Designing a helical minibinder for a luciferase domain-containing protein

How does a small protein cover a patch of leucines and aromatic rings when lysines, arginines and glutamates lie right beside them? Burying nonpolar surface is favorable, but taking a charged group out of water is costly unless it finds a partner. That is the problem posed by our target, a luciferase domain-containing protein from an Acidobacteriota bacterium, of which the sequence here may be a single domain.

The target: MRNQIQQIQKEVISWNGVTSSPHRFGGIEFRFGDAEIGHLHLGGTLDIPFPISVRKQLLEEGLVEPHHYVPNSGWVTFRAAADNVPRALWLLQLSYLRYALKATRKLEPSGGPRTAALRQVFSELVRLVPRDTEAKEQPA

The starting binder, 72 residues long: MSKKEKKKLKKQQEIFTKIFMLVIDDVLSDIIEKNRESLKAQGMNEKEIKKYFFLLRNSFEKWYKKKQKAQQ

A model of the two together, with the target as the first chain:
């Protein structure tokens, strides 16, 4: 139980722009700037906010549970354990990504072809996707 | 891996890709709105802007599918 909490915390705080702070009852809250990307309770309960459409799909696929206190929001609950840390990290990556990518600075067209500008924008955005801890790094 | 296991893995990868793309669609909608006027000022019309972000969306989907297969 403590091991998966420490694993999740260590990985998530390594993502660019993420900070953590105490959450009630000894939990850990993760933020990107002013936005909460999720919080992790001592018992391993992970609560994560999503856009309503993403929450709906996650619930339909049985990947998360509805949040007990705010069932009509974007919040979901996932029960982290030693054997599902990669799933917990995947969910947090999705939450992080929507804030980190939206914080991308203004796009500036290059003086070159649109294909080159598109490739540059894609490159910049992809660098914000956290590296997967359970997968090998791929060469570019 | 059995046929049943391969089918389950492929279905799971499709589900994960669908969810990832829901997040990407939300993000790209925001990015296009933030940059629409700048792109117009640089000579892009509305049709070109839409095509540009549609191609960017497809690049994310292709990239994510490739990433998932590398993790097998």
């Amino acid at each position: 139980m403590r091991n998966q909490i420490q694993q999740i915390q260590k990985e998530v705080i390594s993502w660019n722009g993420v900070t953590s702070s105490p959450h009630r009852f000894g939990g850990i809250e993760f933020r990107f700037g002013d936005a909460e990307i999720g919080h992790l309770h001592l018992g391993g309960t992970l609560d994560i906010p999503f856009p309503i459409s993403v929450r709906k799909q996650l619930l339909e696929e049985g990947l998360v549970e509805p949040h007990h206190y705010v069932p009509n929001s974007g919040w979901v609950t996932f029960r982290a354990a030693a054997d599902n840390v990669p799933r917990a990290l995947w969910l947090l990556q999705l939450s992080y990504l929507r804030y980190a990518l939206k914080a991308t600075r203004k796009l500036e067209p290059s003086g070159g072809p649109r294909t080159a500008a598109l490739r540059q924008v894609f490159s910049e955005l992809v660098r914000l996707v956290p590296r997967d801890t359970e997968a090998k790094e791929q060469p570019a | 891996m059995s046929k049943k296991e391969k089918k389950k893995l492929k279905k799971q990868q499709e589900i994960f890709t669908k969810i990832f793309m829901l997040v990407i669609d939300d993000v790209l909608s925001d990015i296009i709105e933030k940059n629409r006027e700048s792109l117009k000022a640089q000579g892009m019309n509305e049709k070109e802007i839409k095509k540009y972000f549609f191609l960017l969306r497809n690049s994310f989907e292709k990239w994510y599918k490739k990433k998932q297969k590398a993790q097998q």

All structures and binding effects here come from computer modelling, and none is measured.

The binder has two helices. The first runs from target E61 and W90, past L94, L97 and L101, to the loop holding L107. The second lies against target L118, F122 and L125. Each variant is built on the best design so far, which we call the template, and compared with it. Edited positions always belong to the binder, and because edits come in pairs, an outcome belongs to the pair.

With D to G at position 26 and Y to W at position 52 in place, the binder is predicted to underperform the template. Binder D26 rests on target P51 and forms a salt bridge with K102. Glycine does neither, although binder D30 picks up a bridge to that lysine. The tryptophan keeps the tyrosine's contact with target L118 and adds L107 and A117. Perhaps this extra packing cannot repay the loss of the aspartate, especially as glycine tends to loosen a helix.

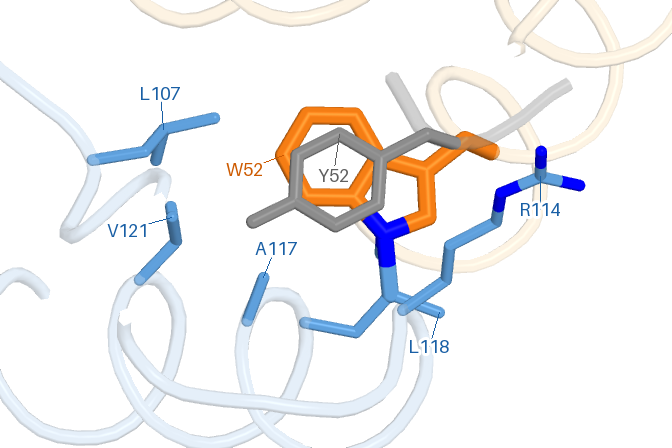
Y to W at position 52 near target L107, A117 and L118, with the old side chain gray, the new one orange and target residues blue. Here and below, any dashes link polar atoms that lie close in one sampled model; the description keeps to bonds found in a majority of the models.

So, the variant with L to N at position 55 and K to R at position 67 versus the template: they are predicted to bind about the same. The leucine only grazes target L118, so little is lost when asparagine finds no lasting partner. Arginine settles against target V129, which the lysine merely brushes, while binder I31 slips off target L107. The template stays.

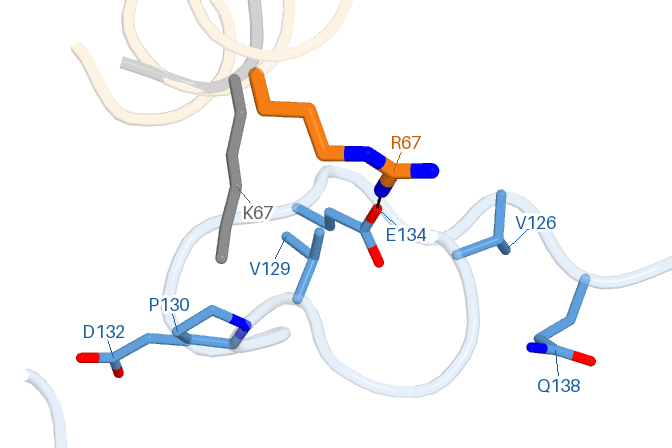
K to R at position 67, with target V129, P130 and D132.

The consequence of F to K at position 20 and L to K at position 39 is greatly weakened predicted binding. Binder F20 lies on target L97. Its replacement reaches L94 and L97, but brings a charge among leucines that cannot neutralize it, a likely source of the penalty. Binder K39 gains a salt bridge with target E108, yet the binder shifts position and its Y64 loses a hydrogen bond to target W90. Neither edit is kept.

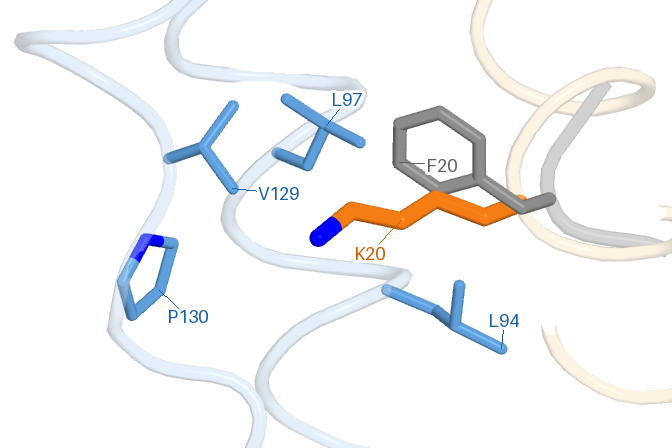
F to K at position 20, with target L94 and L97.

Consider F to D at position 16 with Q to K at position 42, which improves predicted binding. The phenylalanine sits against target L63 and W90. Aspartate gives up L63, stays against W90 and forms a salt bridge with target R87. At position 42, lysine rests on target P109 just as glutamine does. The new bridge is a plausible explanation, since this charge has a partner, but the edits are not tested apart. Both enter the template.

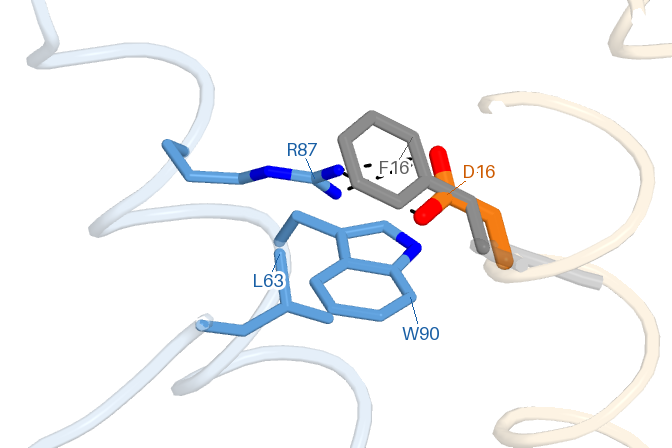
F to D at position 16, with target L63, R87 and W90.

With D to Y at position 30 and S to N at position 38, the binder appears in the model to match the template. Tyrosine leans on target K102 as the aspartate does. Asparagine hydrogen-bonds to the backbone of target L107, where serine has no stable contact. An exposed hydrogen bond largely replaces one to water, which may be why it buys so little. The template is unchanged.

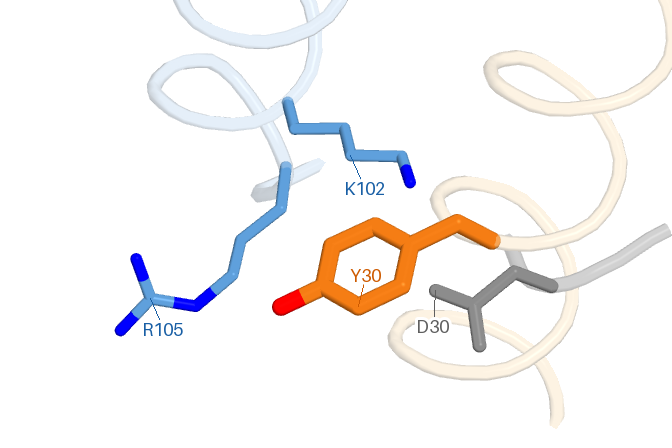
D to Y at position 30, with target K102 and R105.

Set the variant with D to S at position 26 and Y to W at position 64 against the template, and it is predicted to bind more weakly. Serine still touches target P51 but cannot form the salt bridge with K102. Tryptophan lacks the tyrosine's hydroxyl, and the hydrogen bond to target W90 dwindles to a glancing contact. Either loss could account for the result, and both edits are dropped.

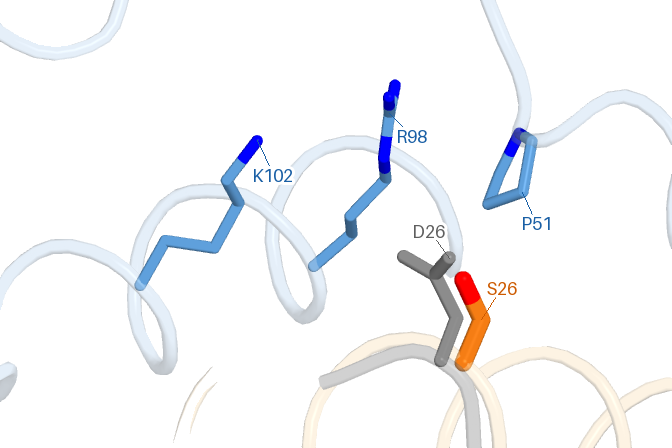
D to S at position 26, with target P51, R98 and K102.

The predicted consequence of V to A at position 27 and I to V at position 31 is strengthened binding. Alanine keeps the valine's contacts with target R98 and L101 and lets go of K102. Binder V31 packs against target L107, whereas the isoleucine only skims L101 and R105. Nearby, binder I24 meets target L97, D30 forms a salt bridge with target K102, and N35 hydrogen-bonds to the target's L107 backbone. Smaller side chains may let the helix seat better. This variant becomes the template.

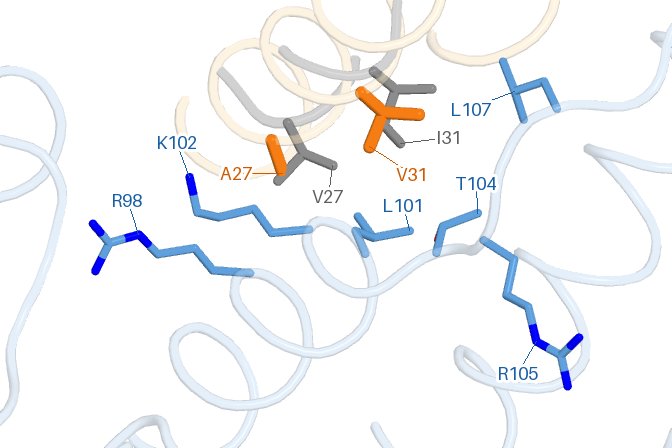
V to A at position 27 and I to V at position 31, with target R98, L101, K102 and L107.

Take D to N at position 26 with V to S at position 31, which worsens predicted binding. In this template, binder D26 rests on target P51 without a steady salt bridge. Asparagine keeps that contact and adds a hydrogen bond to target S53, but removes a negative charge near the target's basic residues. Serine hardly reaches target L107, and binder N35 and L39 also lose their hold on it. Either the missing charge or the looser grip on the loop could be responsible. We keep the template.

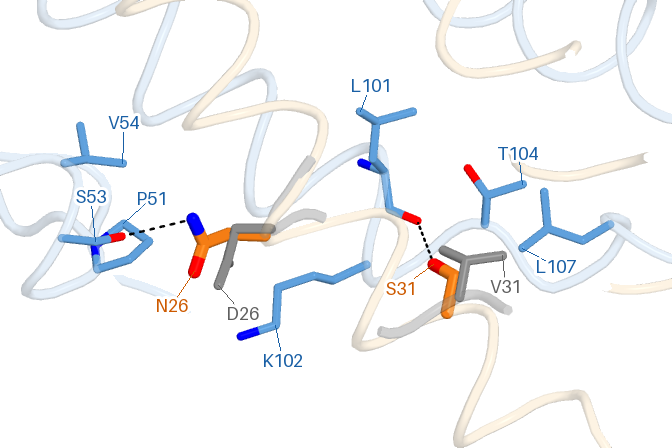
D to N at position 26 and V to S at position 31, with target P51, S53 and L107.

With Y to M at position 52 and K to Q at position 67, the binder is expected to bind about as well as the template. Methionine trades the tyrosine's contacts with target L107 and P113 for P109, and glutamine abandons the lysine's contact with target V129. Neither original side chain seems essential, but the edits offer no gain and are left behind.

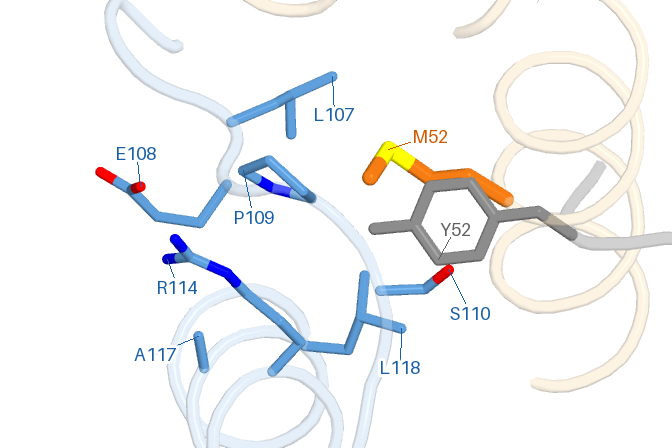
Y to M at position 52, with target L107, P109 and L118.

The variant with I to A at position 15 and S to G at position 59 versus the template: predicted binding is about equal. Alanine still touches target E61, so the rest of the isoleucine probably adds little. Glycine, like serine, only brushes target F122. Binder D26 gains a salt bridge with target R98, without any net benefit, and the template stands.

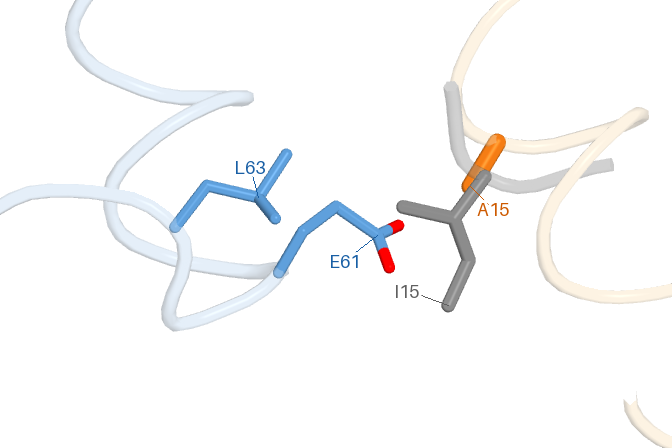
I to A at position 15, with target E61 and L63.

The consequence of F to Y at position 20 and I to K at position 24 is a large loss of predicted binding. Tyrosine covers target L94 and L97 as phenylalanine now does, but adds a hydroxyl. Lysine gives up the isoleucine's contact with target L97 and scarcely reaches L101. The binder shifts, and its L39 and K42 leave target P109. Polar groups on this leucine patch are the probable trouble. The pair is discarded.

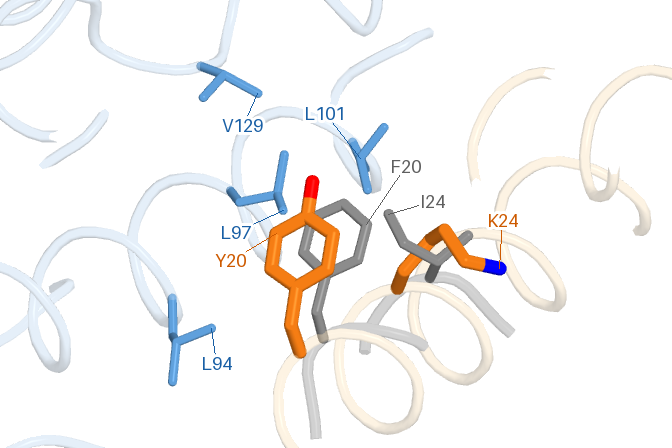
F to Y at position 20 and I to K at position 24, with target L94, L97 and L101.

Consider A to L at position 27 with L to Y at position 55, which lowers predicted affinity. Leucine touches the same target residues as alanine, R98 and L101, but the binder moves. Its D30 loses the bridge to target K102, and its V31 and N35 lose their contacts with target L107. The tyrosine makes no lasting contact where the old leucine grazes target R114. This suggests that a leucine at position 27 props the helix away from the target. The template remains.

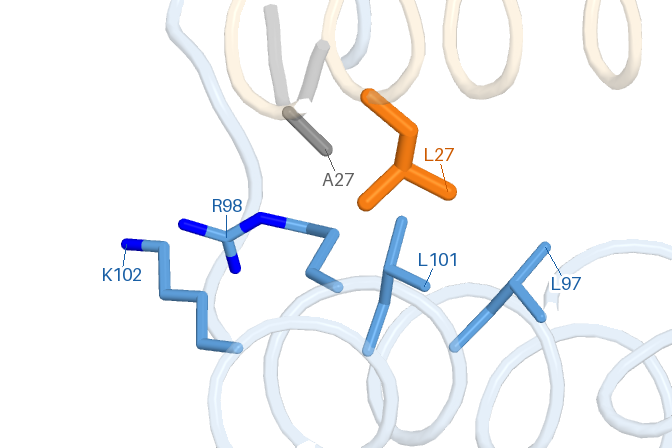
A to L at position 27, with target R98, L101 and K102.

With F to Y at position 20 and D to L at position 26, the binder is predicted to fall short of the template. Tyrosine again lies on target L94 and L97, and leucine takes the aspartate's place on target P51, so the contacts explain little. A buried hydroxyl or the lost charge may be to blame. The drop is milder than when this tyrosine accompanies binder K24, hinting that the lysine carries its own cost. Neither edit is adopted.

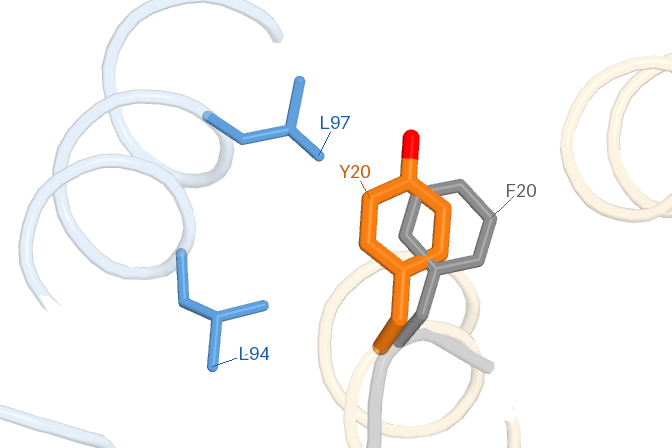
F to Y at position 20, with target L94 and L97.

So, V to I at position 31 and W to M at position 63 versus the template: the computed binding is much the same. Isoleucine keeps target L107 and adds L101 and K102. Methionine keeps the tryptophan's contact with target F122 but exchanges L125 and V129 for R119. Both positions may accept other nonpolar side chains, or a gain may mask a loss. We stay with the template.

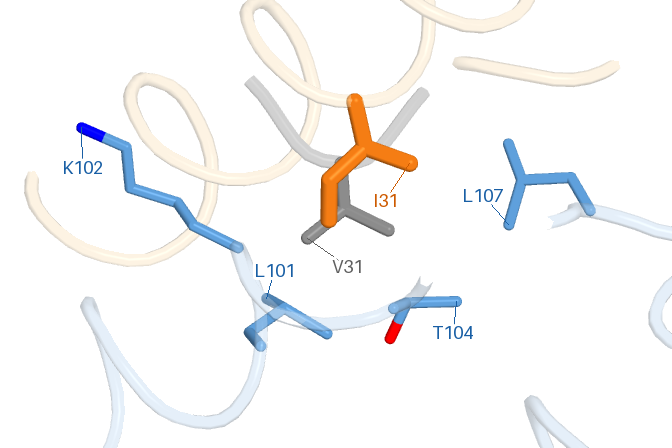
V to I at position 31, with target L101, K102 and L107.

The predicted consequence of I to F at position 24 and Y to E at position 64 is severely weakened binding. Phenylalanine contacts target L101 in place of the isoleucine's L97. Glutamate loses the tyrosine's hydrogen bond to target W90 and barely reaches that residue. A bulky ring and an unpaired charge are both plausible causes, and this variant cannot separate them. It is set aside.

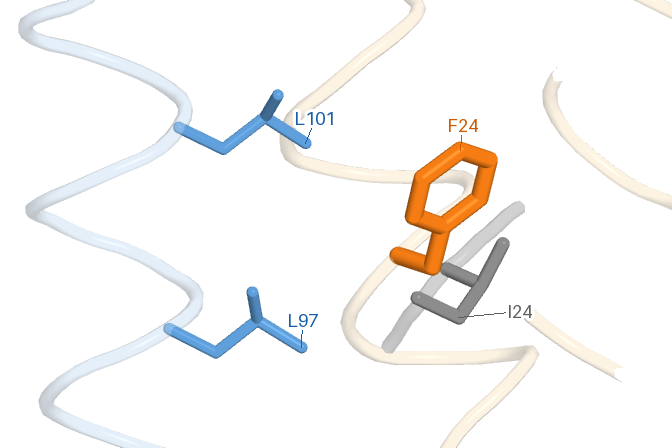
I to F at position 24, with target L97 and L101.

Take K to R at position 18 with Y to V at position 52, which leaves predicted binding roughly alone. Arginine keeps the lysine's contact with target Q57 and adds a salt bridge with E61. Valine moves to target L118, leaving the tyrosine's partners L107 and P113. An added salt bridge, then, need not improve a design. The template carries on.

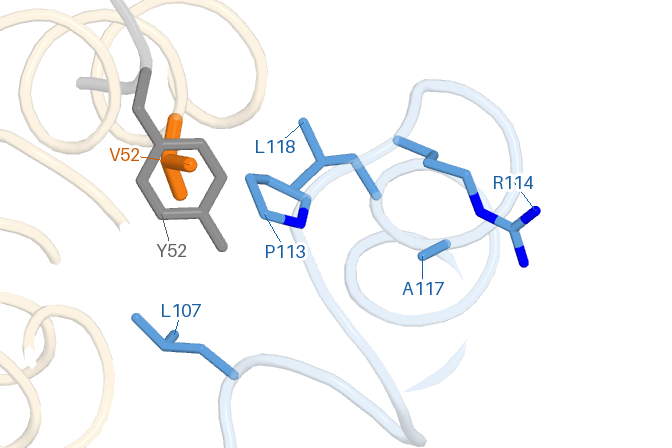
Y to V at position 52, with target L107, P113 and L118.

With A to V at position 27 and N to L at position 35, the binder appears to equal the template in predicted binding. Valine regains target K102 alongside R98 and L101. Leucine cannot make the asparagine's hydrogen bond to the target's L107 backbone and rests on E108, while binder Y52 takes up a bond to that backbone, possibly compensating. Undoing either of the size reductions at positions 27 and 31 is thus tolerated alongside another edit, so neither can claim the earlier gain alone. The template is retained.

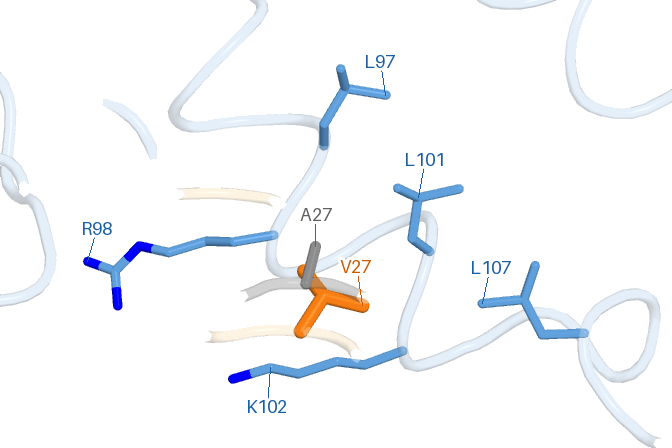
A to V at position 27, with target R98, L101 and K102.

The variant with I to V at position 24 and Q to L at position 71 versus the template: they are expected to bind alike. Valine only skims target L97 and L101, but unlike lysine or phenylalanine it is both small and nonpolar, which may be why it is tolerated. Leucine gives up the glutamine's contact with target T133 and hardly touches V129 and R131. Neither edit is carried forward.

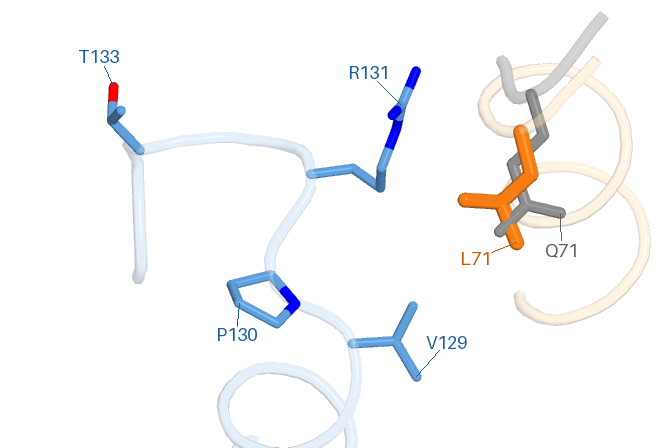
Q to L at position 71, with target V129, R131 and T133.

The best design overall carries F to D at position 16, V to A at position 27, I to V at position 31 and Q to K at position 42. It is predicted to bind better than the starting binder, and its interface is modelled with confidence. In that model, binder K42 also forms a salt bridge with target E108.

Its sequence: MSKKEKKKLKKQQEIDTKIFMLVIDDALSDVIEKNRESLKAKGMNEKEIKKYFFLLRNSFEKWYKKKQKAQQ

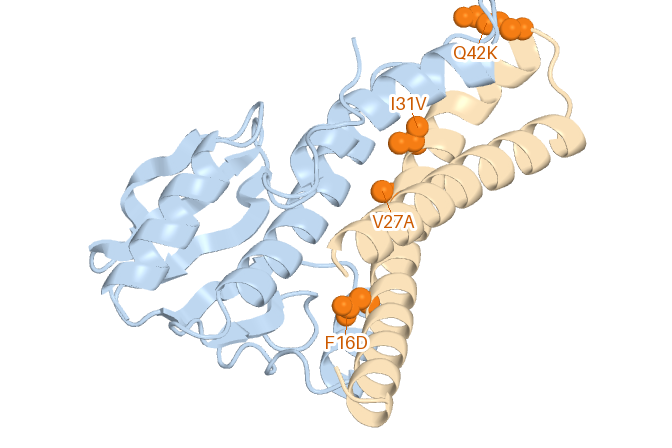
The final complex, with the target pale blue, the binder pale orange and the side chains that differ from the start as orange spheres.

What does this target want from a binder? The predictions favor a nonpolar center, with binder I19, F20, V23 and I24 covering target L58, W90, L94 and L97, and binder L56, F60 and W63 covering target L118, V121, F122 and L125, though several of these positions are never varied. They favor phenylalanine at position 20, isoleucine or valine at 24, alanine or valine at 27, and valine or isoleucine at 31, beside target L107.

Around that center, the predictions favor aspartate at binder position 16, facing target R87, lysine at 42, near target E108, and tyrosine at 64, bonded to target W90. They also favor aspartate at 26, near target R98 and K102, since every variant that replaces it fares worse. Binder positions 15, 18, 30, 52, 67 and 71 look more forgiving. With the caution that every edit is judged in a pair, the things to avoid are polar or charged groups on the leucine patch, extra bulk at positions 24 and 27, serine at 31, and loss of the aspartate at 26 or the tyrosine at 64.